User: The target is a restriction endonuclease from Bacillaceae: MGTCELSEREEVEPTVHHLLPKEMGGTFGATANLCIPCHKQIHALYKNAEIAARLTTIPELKEDAQLFRFIKWIRKQPPTKLIKIKKSNDRKRKR

The starting minibinder is: SEYERELREFLEEAAETIAEAVMEIAGDAALAEEIAELVRKGRGPSYAGMQELKRKYGLSDDTAEDVYYTVMMQVIEANEILDEEFPGYRIRQ

Nothing here is measured in a lab: structures and outcomes alike are computed predictions.

Does mutating the binder from E to G at position 65 and Y to W at position 69 make it less effective?

Model: No, it is predicted to be about equally effective, so the parent sequence stays. G65 loses a salt bridge to target K76, but binder D62 forms one instead, which may compensate. W69 keeps the tyrosine's contacts with target R69, F70 and W73 and adds Q41.

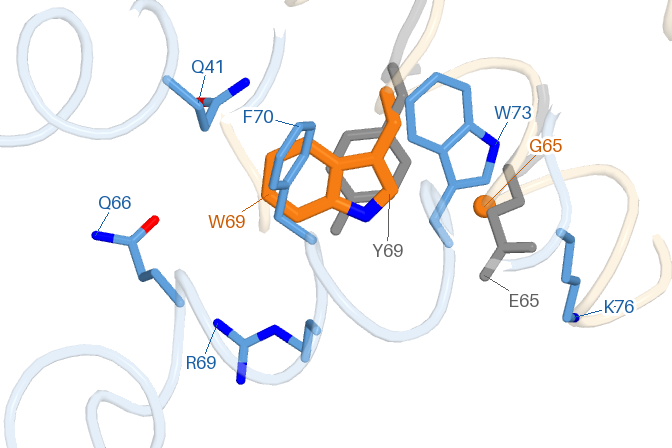
E to G at position 65 and Y to W at position 69 near target R69, F70, W73 and K76, with old side chains gray, new ones orange and target residues blue. These views use one predicted model apiece and draw its polar contacts as dashes; a bond that most other predictions lack is treated as absent in the text.

User: Should E to H at position 6 with E to G at position 20 be avoided?

Model: Not necessarily; the pair is predicted to be neutral and is not kept. H6 gives up a salt bridge to target R95, while position 20 makes no lasting contact either way. Binder F10, A78 and I81 now meet target I85, perhaps offsetting the loss.

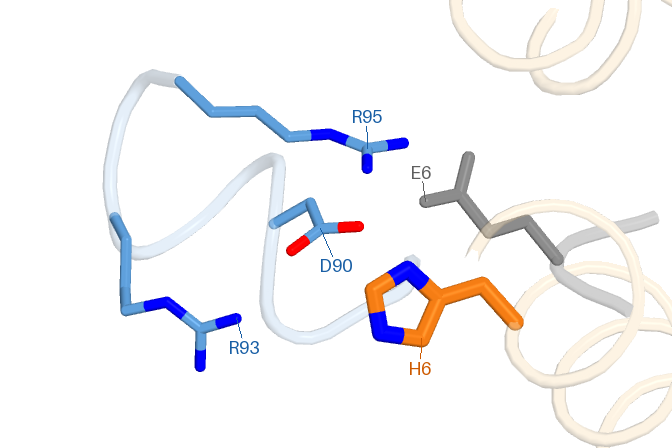
E to H at position 6, near target R93 and R95.

User: Does D to M at position 66 with E to W at position 80 reduce binding?

Model: Yes, predicted binding falls sharply. The variant cannot be placed reliably on the target. In the parent sequence, D66 hydrogen-bonds to target W73 and E80 pairs with target K40, so removing either carboxylate could be responsible.

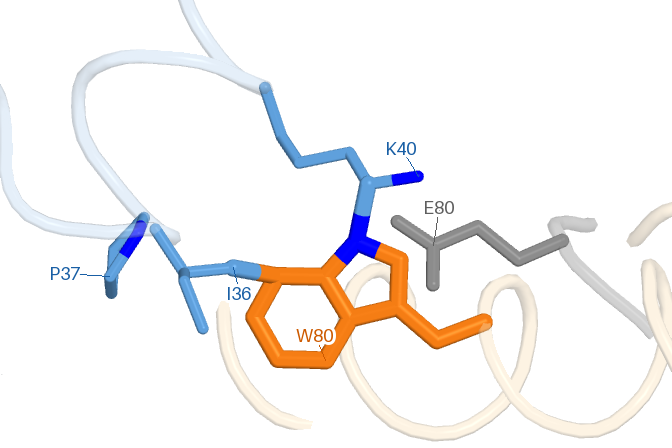
E to W at position 80, near target P37 and K40.

User: Is the variant with D to E at position 66 and F to Y at position 86 a poorer binder than the parent sequence?

Model: Yes, it is predicted to be poorer. The longer E66 still hydrogen-bonds to target W73, also packs against it, and adds a salt bridge to target K81. Binder loop position 86 stays out of contact. These contacts do not explain the decline.

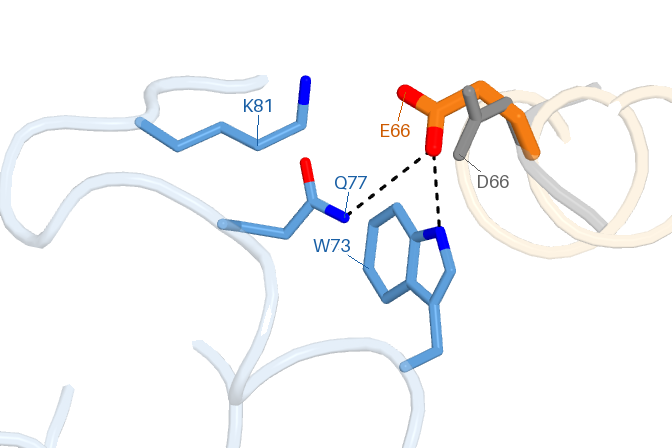
D to E at position 66, near target W73 and K81.

User: Evaluate Y to F at position 69 with Q to E at position 74: better, worse or equivalent?

Model: A better binder in the predictions, and it becomes the parent sequence. F69 meets target R69, F70 and W73 just as tyrosine does. Where Q74 touches only target I85, E74 lies along I83, K84 and I85 and hydrogen-bonds to the backbone of the last two. Binder T17, A21 and E24 also engage target K84. Carboxylates accept hydrogen bonds from backbone amides well, which may secure this loop, though neither mutation is tested alone.

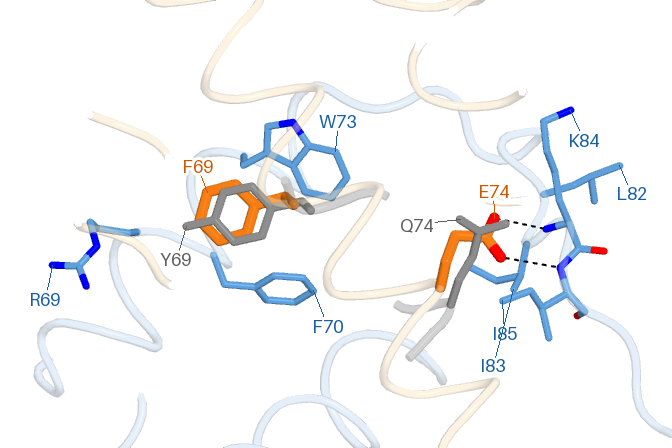
Y to F at position 69 and Q to E at position 74, near target W73, K84 and I85.

User: Does M to Y at position 72 with E to A at position 74 render the binder less effective?

Model: Yes, it is predicted to be less effective. Y72 rests against target Q41, which methionine only grazes, but A74 retains just target I83. The binder shifts, with T17 and A21 leaving target K84 and I18 leaving target I85. Alanine may be too small to support the loop.

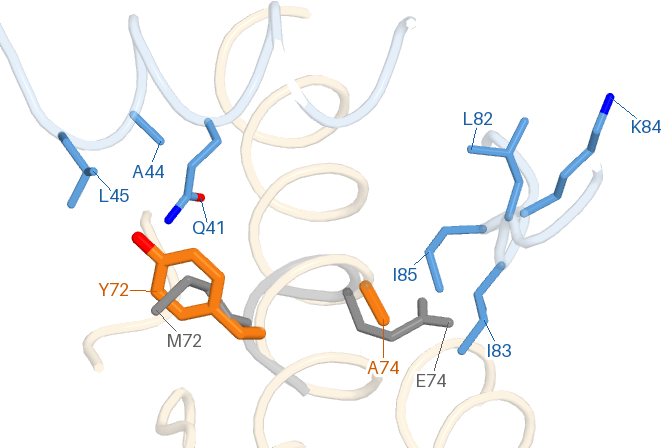
M to Y at position 72 and E to A at position 74, near target Q41, I83, K84 and I85.

User: Should T to Q at position 17 with F to M at position 69 be avoided?

Model: Yes, modelled binding drops steeply. M69 keeps the ring's partners, but Q17 loses target K84 and only brushes I85. Binder I18, A21 and E24 also let go of that loop. Both the loosened loop and the missing aromatic ring are plausible causes.

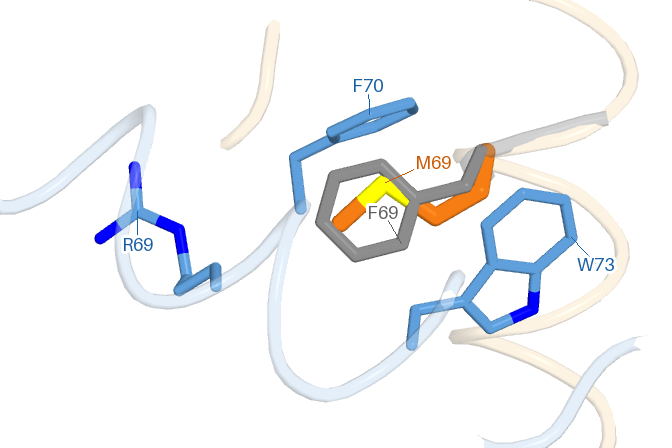
F to M at position 69, near target R69, F70 and W73.

User: Does A to Q at position 21 with I to F at position 76 reduce binding?

Model: Yes, it reduces predicted binding. Q21 still touches target K84, and F76 adds target H43 to K40 and A44. However, binder E24 loses its salt bridge to target K84, and binder Y47 and E80 stop packing against target R69 and K40, respectively. The extra bulk may disturb the fit.

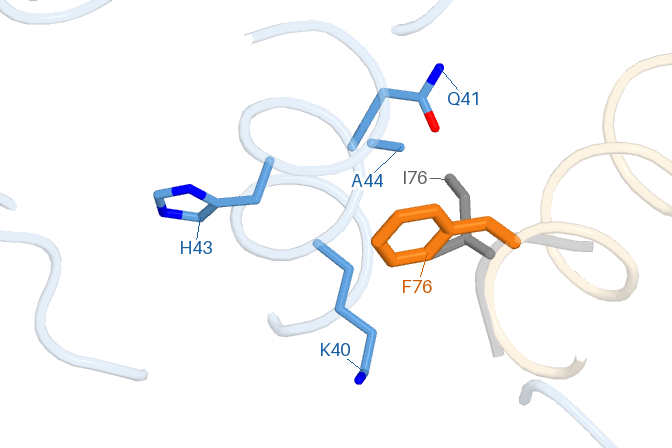
I to F at position 76, near target K40, H43 and A44.

User: Is the variant with A to L at position 21 and F to Y at position 69 a poorer binder?

Model: No, it is predicted to be equivalent, and the parent sequence stands. Both positions keep their partners. Binder E24 loses target K84, while binder F10 and A14 gain target I85. Tolerance of tyrosine hints that the earlier gain owes more to binder E74.

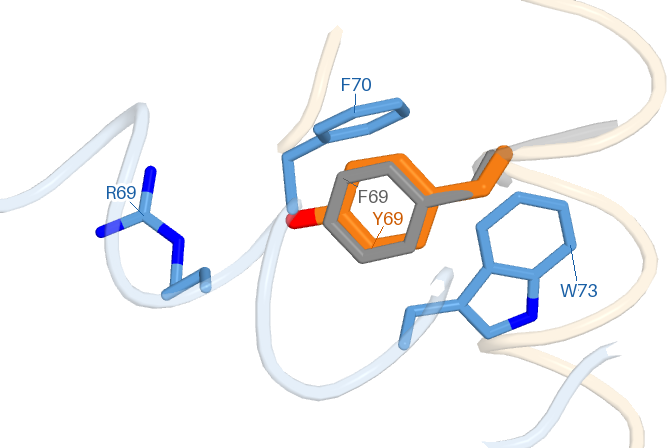
F to Y at position 69, near target R69, F70 and W73.

User: Does M to Q at position 73 with E to H at position 74 give a poorer binder?

Model: No, a predicted equivalent, which is not adopted. Q73 trades packing against target P37 and F70 for a hydrogen bond to Q41. H74 loses the backbone hydrogen bonds but still touches target I83 and I85. A new salt bridge from binder E9 to target R95 may help compensate.

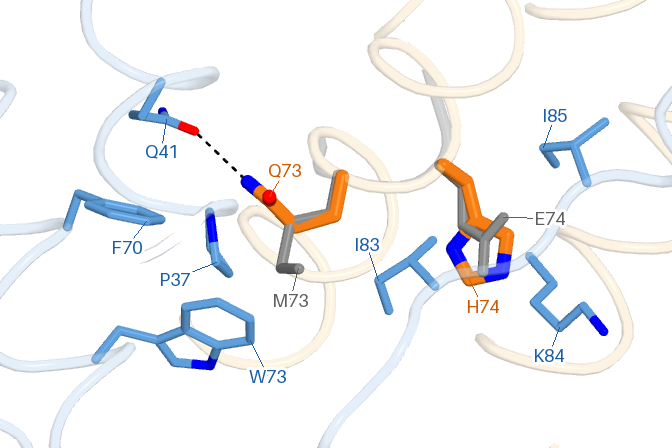
M to Q at position 73 and E to H at position 74, near target Q41, W73, I83 and I85.

User: Evaluate T to I at position 17 with E to I at position 65: better, worse or equivalent?

Model: A better binder by prediction, and the new parent sequence. I17 keeps target K84 and I85, while I65 stays against target W73 without the salt bridge to K76. Binder M72 gains target Q41 and L45. Isoleucine plausibly suits the nonpolar surfaces of target I85 and W73, but the mutations' effects cannot be separated.

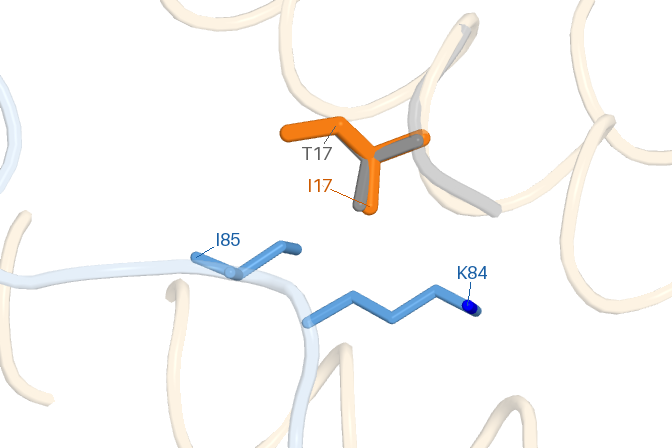
T to I at position 17, near target K84 and I85.

User: Summarise the binding consequence of A to G at position 30 with T to H at position 70.

Model: Reduced binding is predicted. Binder T70 rests against target K81, whereas H70 merely skims target W73 and L82. Position 30 is off the interface, although glycine could destabilise its helix.

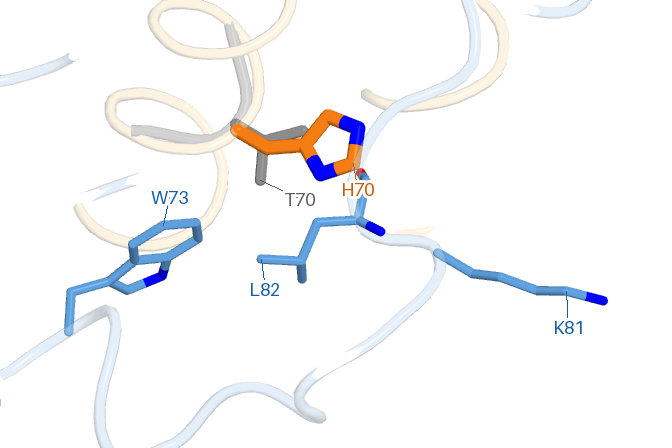
T to H at position 70, near target W73, K81 and L82.

User: Does A to S at position 14 with D to S at position 83 make the binder less effective?

Model: No; it is expected to be equally effective, leaving the parent sequence unchanged. Either residue at position 14 scarcely reaches target I85, and position 83 has no stable partner, which probably explains the tolerance.

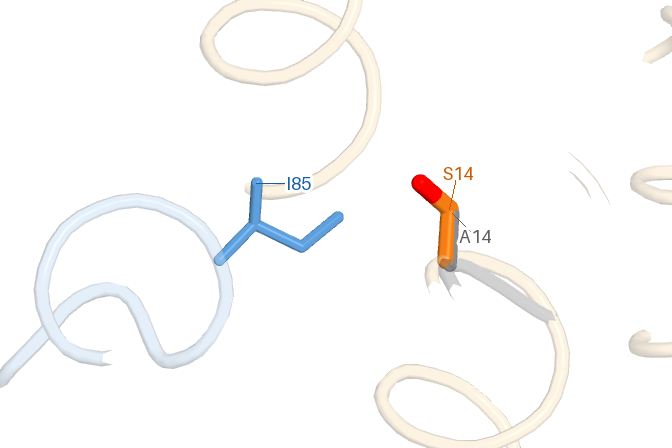
A to S at position 14, near target I85.

User: Should A to K at position 29 with T to H at position 70 be avoided?

Model: Yes, computed binding drops. Position 29 remains outside the interface. H70 exchanges target K81 for W73, and binder I18 and A21 lose target I85 and K84, respectively. A second decline with H70 points toward the histidine.

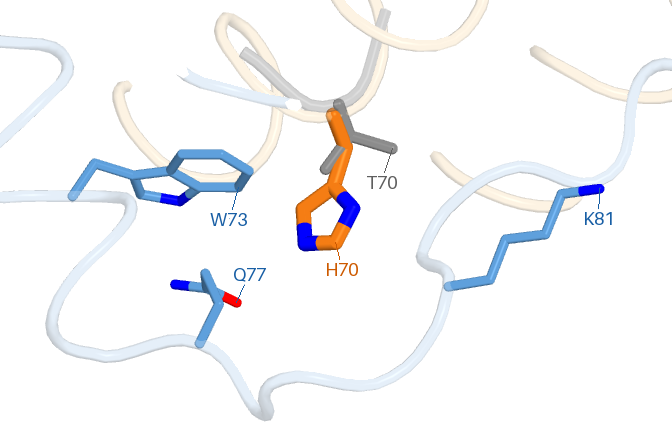
T to H at position 70, near target W73, Q77 and K81.

User: Does E to Y at position 24 with T to K at position 70 reduce binding?

Model: Yes, the predicted loss is large, and no dependable binding arrangement emerges. Tyrosine cannot reproduce the salt bridge from binder E24 to target K84, and K70 would put positive charge near target K81. Either could contribute.

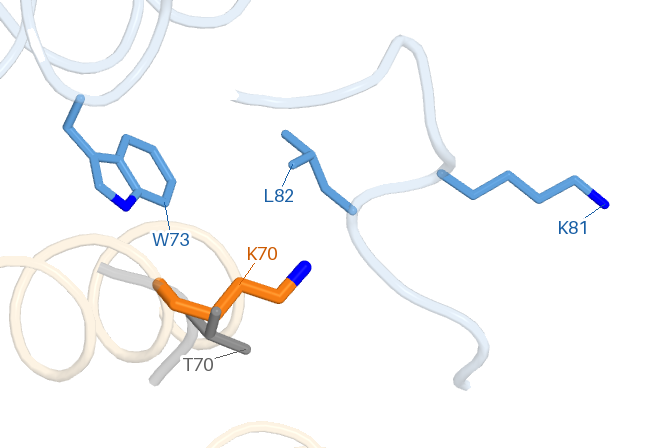
T to K at position 70, near target W73, K81 and L82.

User: Is the variant with D to T at position 66 and F to I at position 69 a poorer binder?

Model: Yes, far poorer in the predictions, which cannot place it with confidence. Binder D66 hydrogen-bonds to target W73 and binder F69 packs against it, so replacing both may undo recognition of that tryptophan.

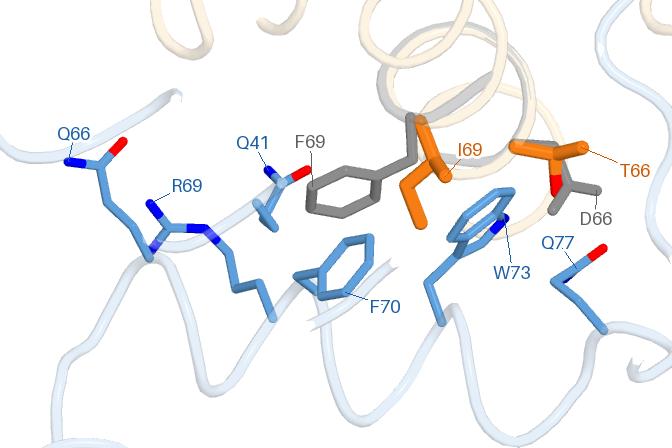
D to T at position 66 and F to I at position 69, overlaid on the parent sequence's pose near target R69, F70 and W73.

User: Which design is best overall, and what does this target want?

Model: The best design is: SEYERELREFLEEAAEIIAEAVMEIAGDAALAEEIAELVRKGRGPSYAGMQELKRKYGLSDDTAIDVYFTVMMEVIEANEILDEEFPGYRIRQ

It carries T to I at position 17, E to I at position 65, Y to F at position 69 and Q to E at position 74. It is predicted to bind better than the start, with a confidently modelled interface.

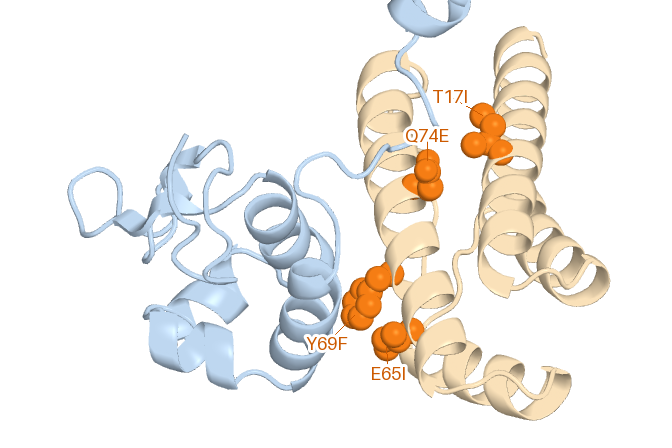
The final complex, with the target pale blue, the binder pale orange and side chains that differ from the start as orange spheres.

The binder's fourth helix carries most of the interface, helped by the first. Because mutations come in pairs, preferences at single positions are inferences.

Around target W73, the predictions favor aspartate at binder position 66, an aromatic ring at 69 and isoleucine at 65, where the salt bridge appears dispensable. Along the target loop from K81 to I85, they favor isoleucine at binder position 17, threonine at 70 and glutamate at 74, though histidine there is tolerated alongside Q73. They also favor retaining binder I76, E77 and E80 against target K40, and binder E24 facing target K84.

In the binder, the predictions argue against replacing D66, losing the ring at 69, putting histidine or lysine at 70, trimming 74 to alanine or enlarging 76 to phenylalanine.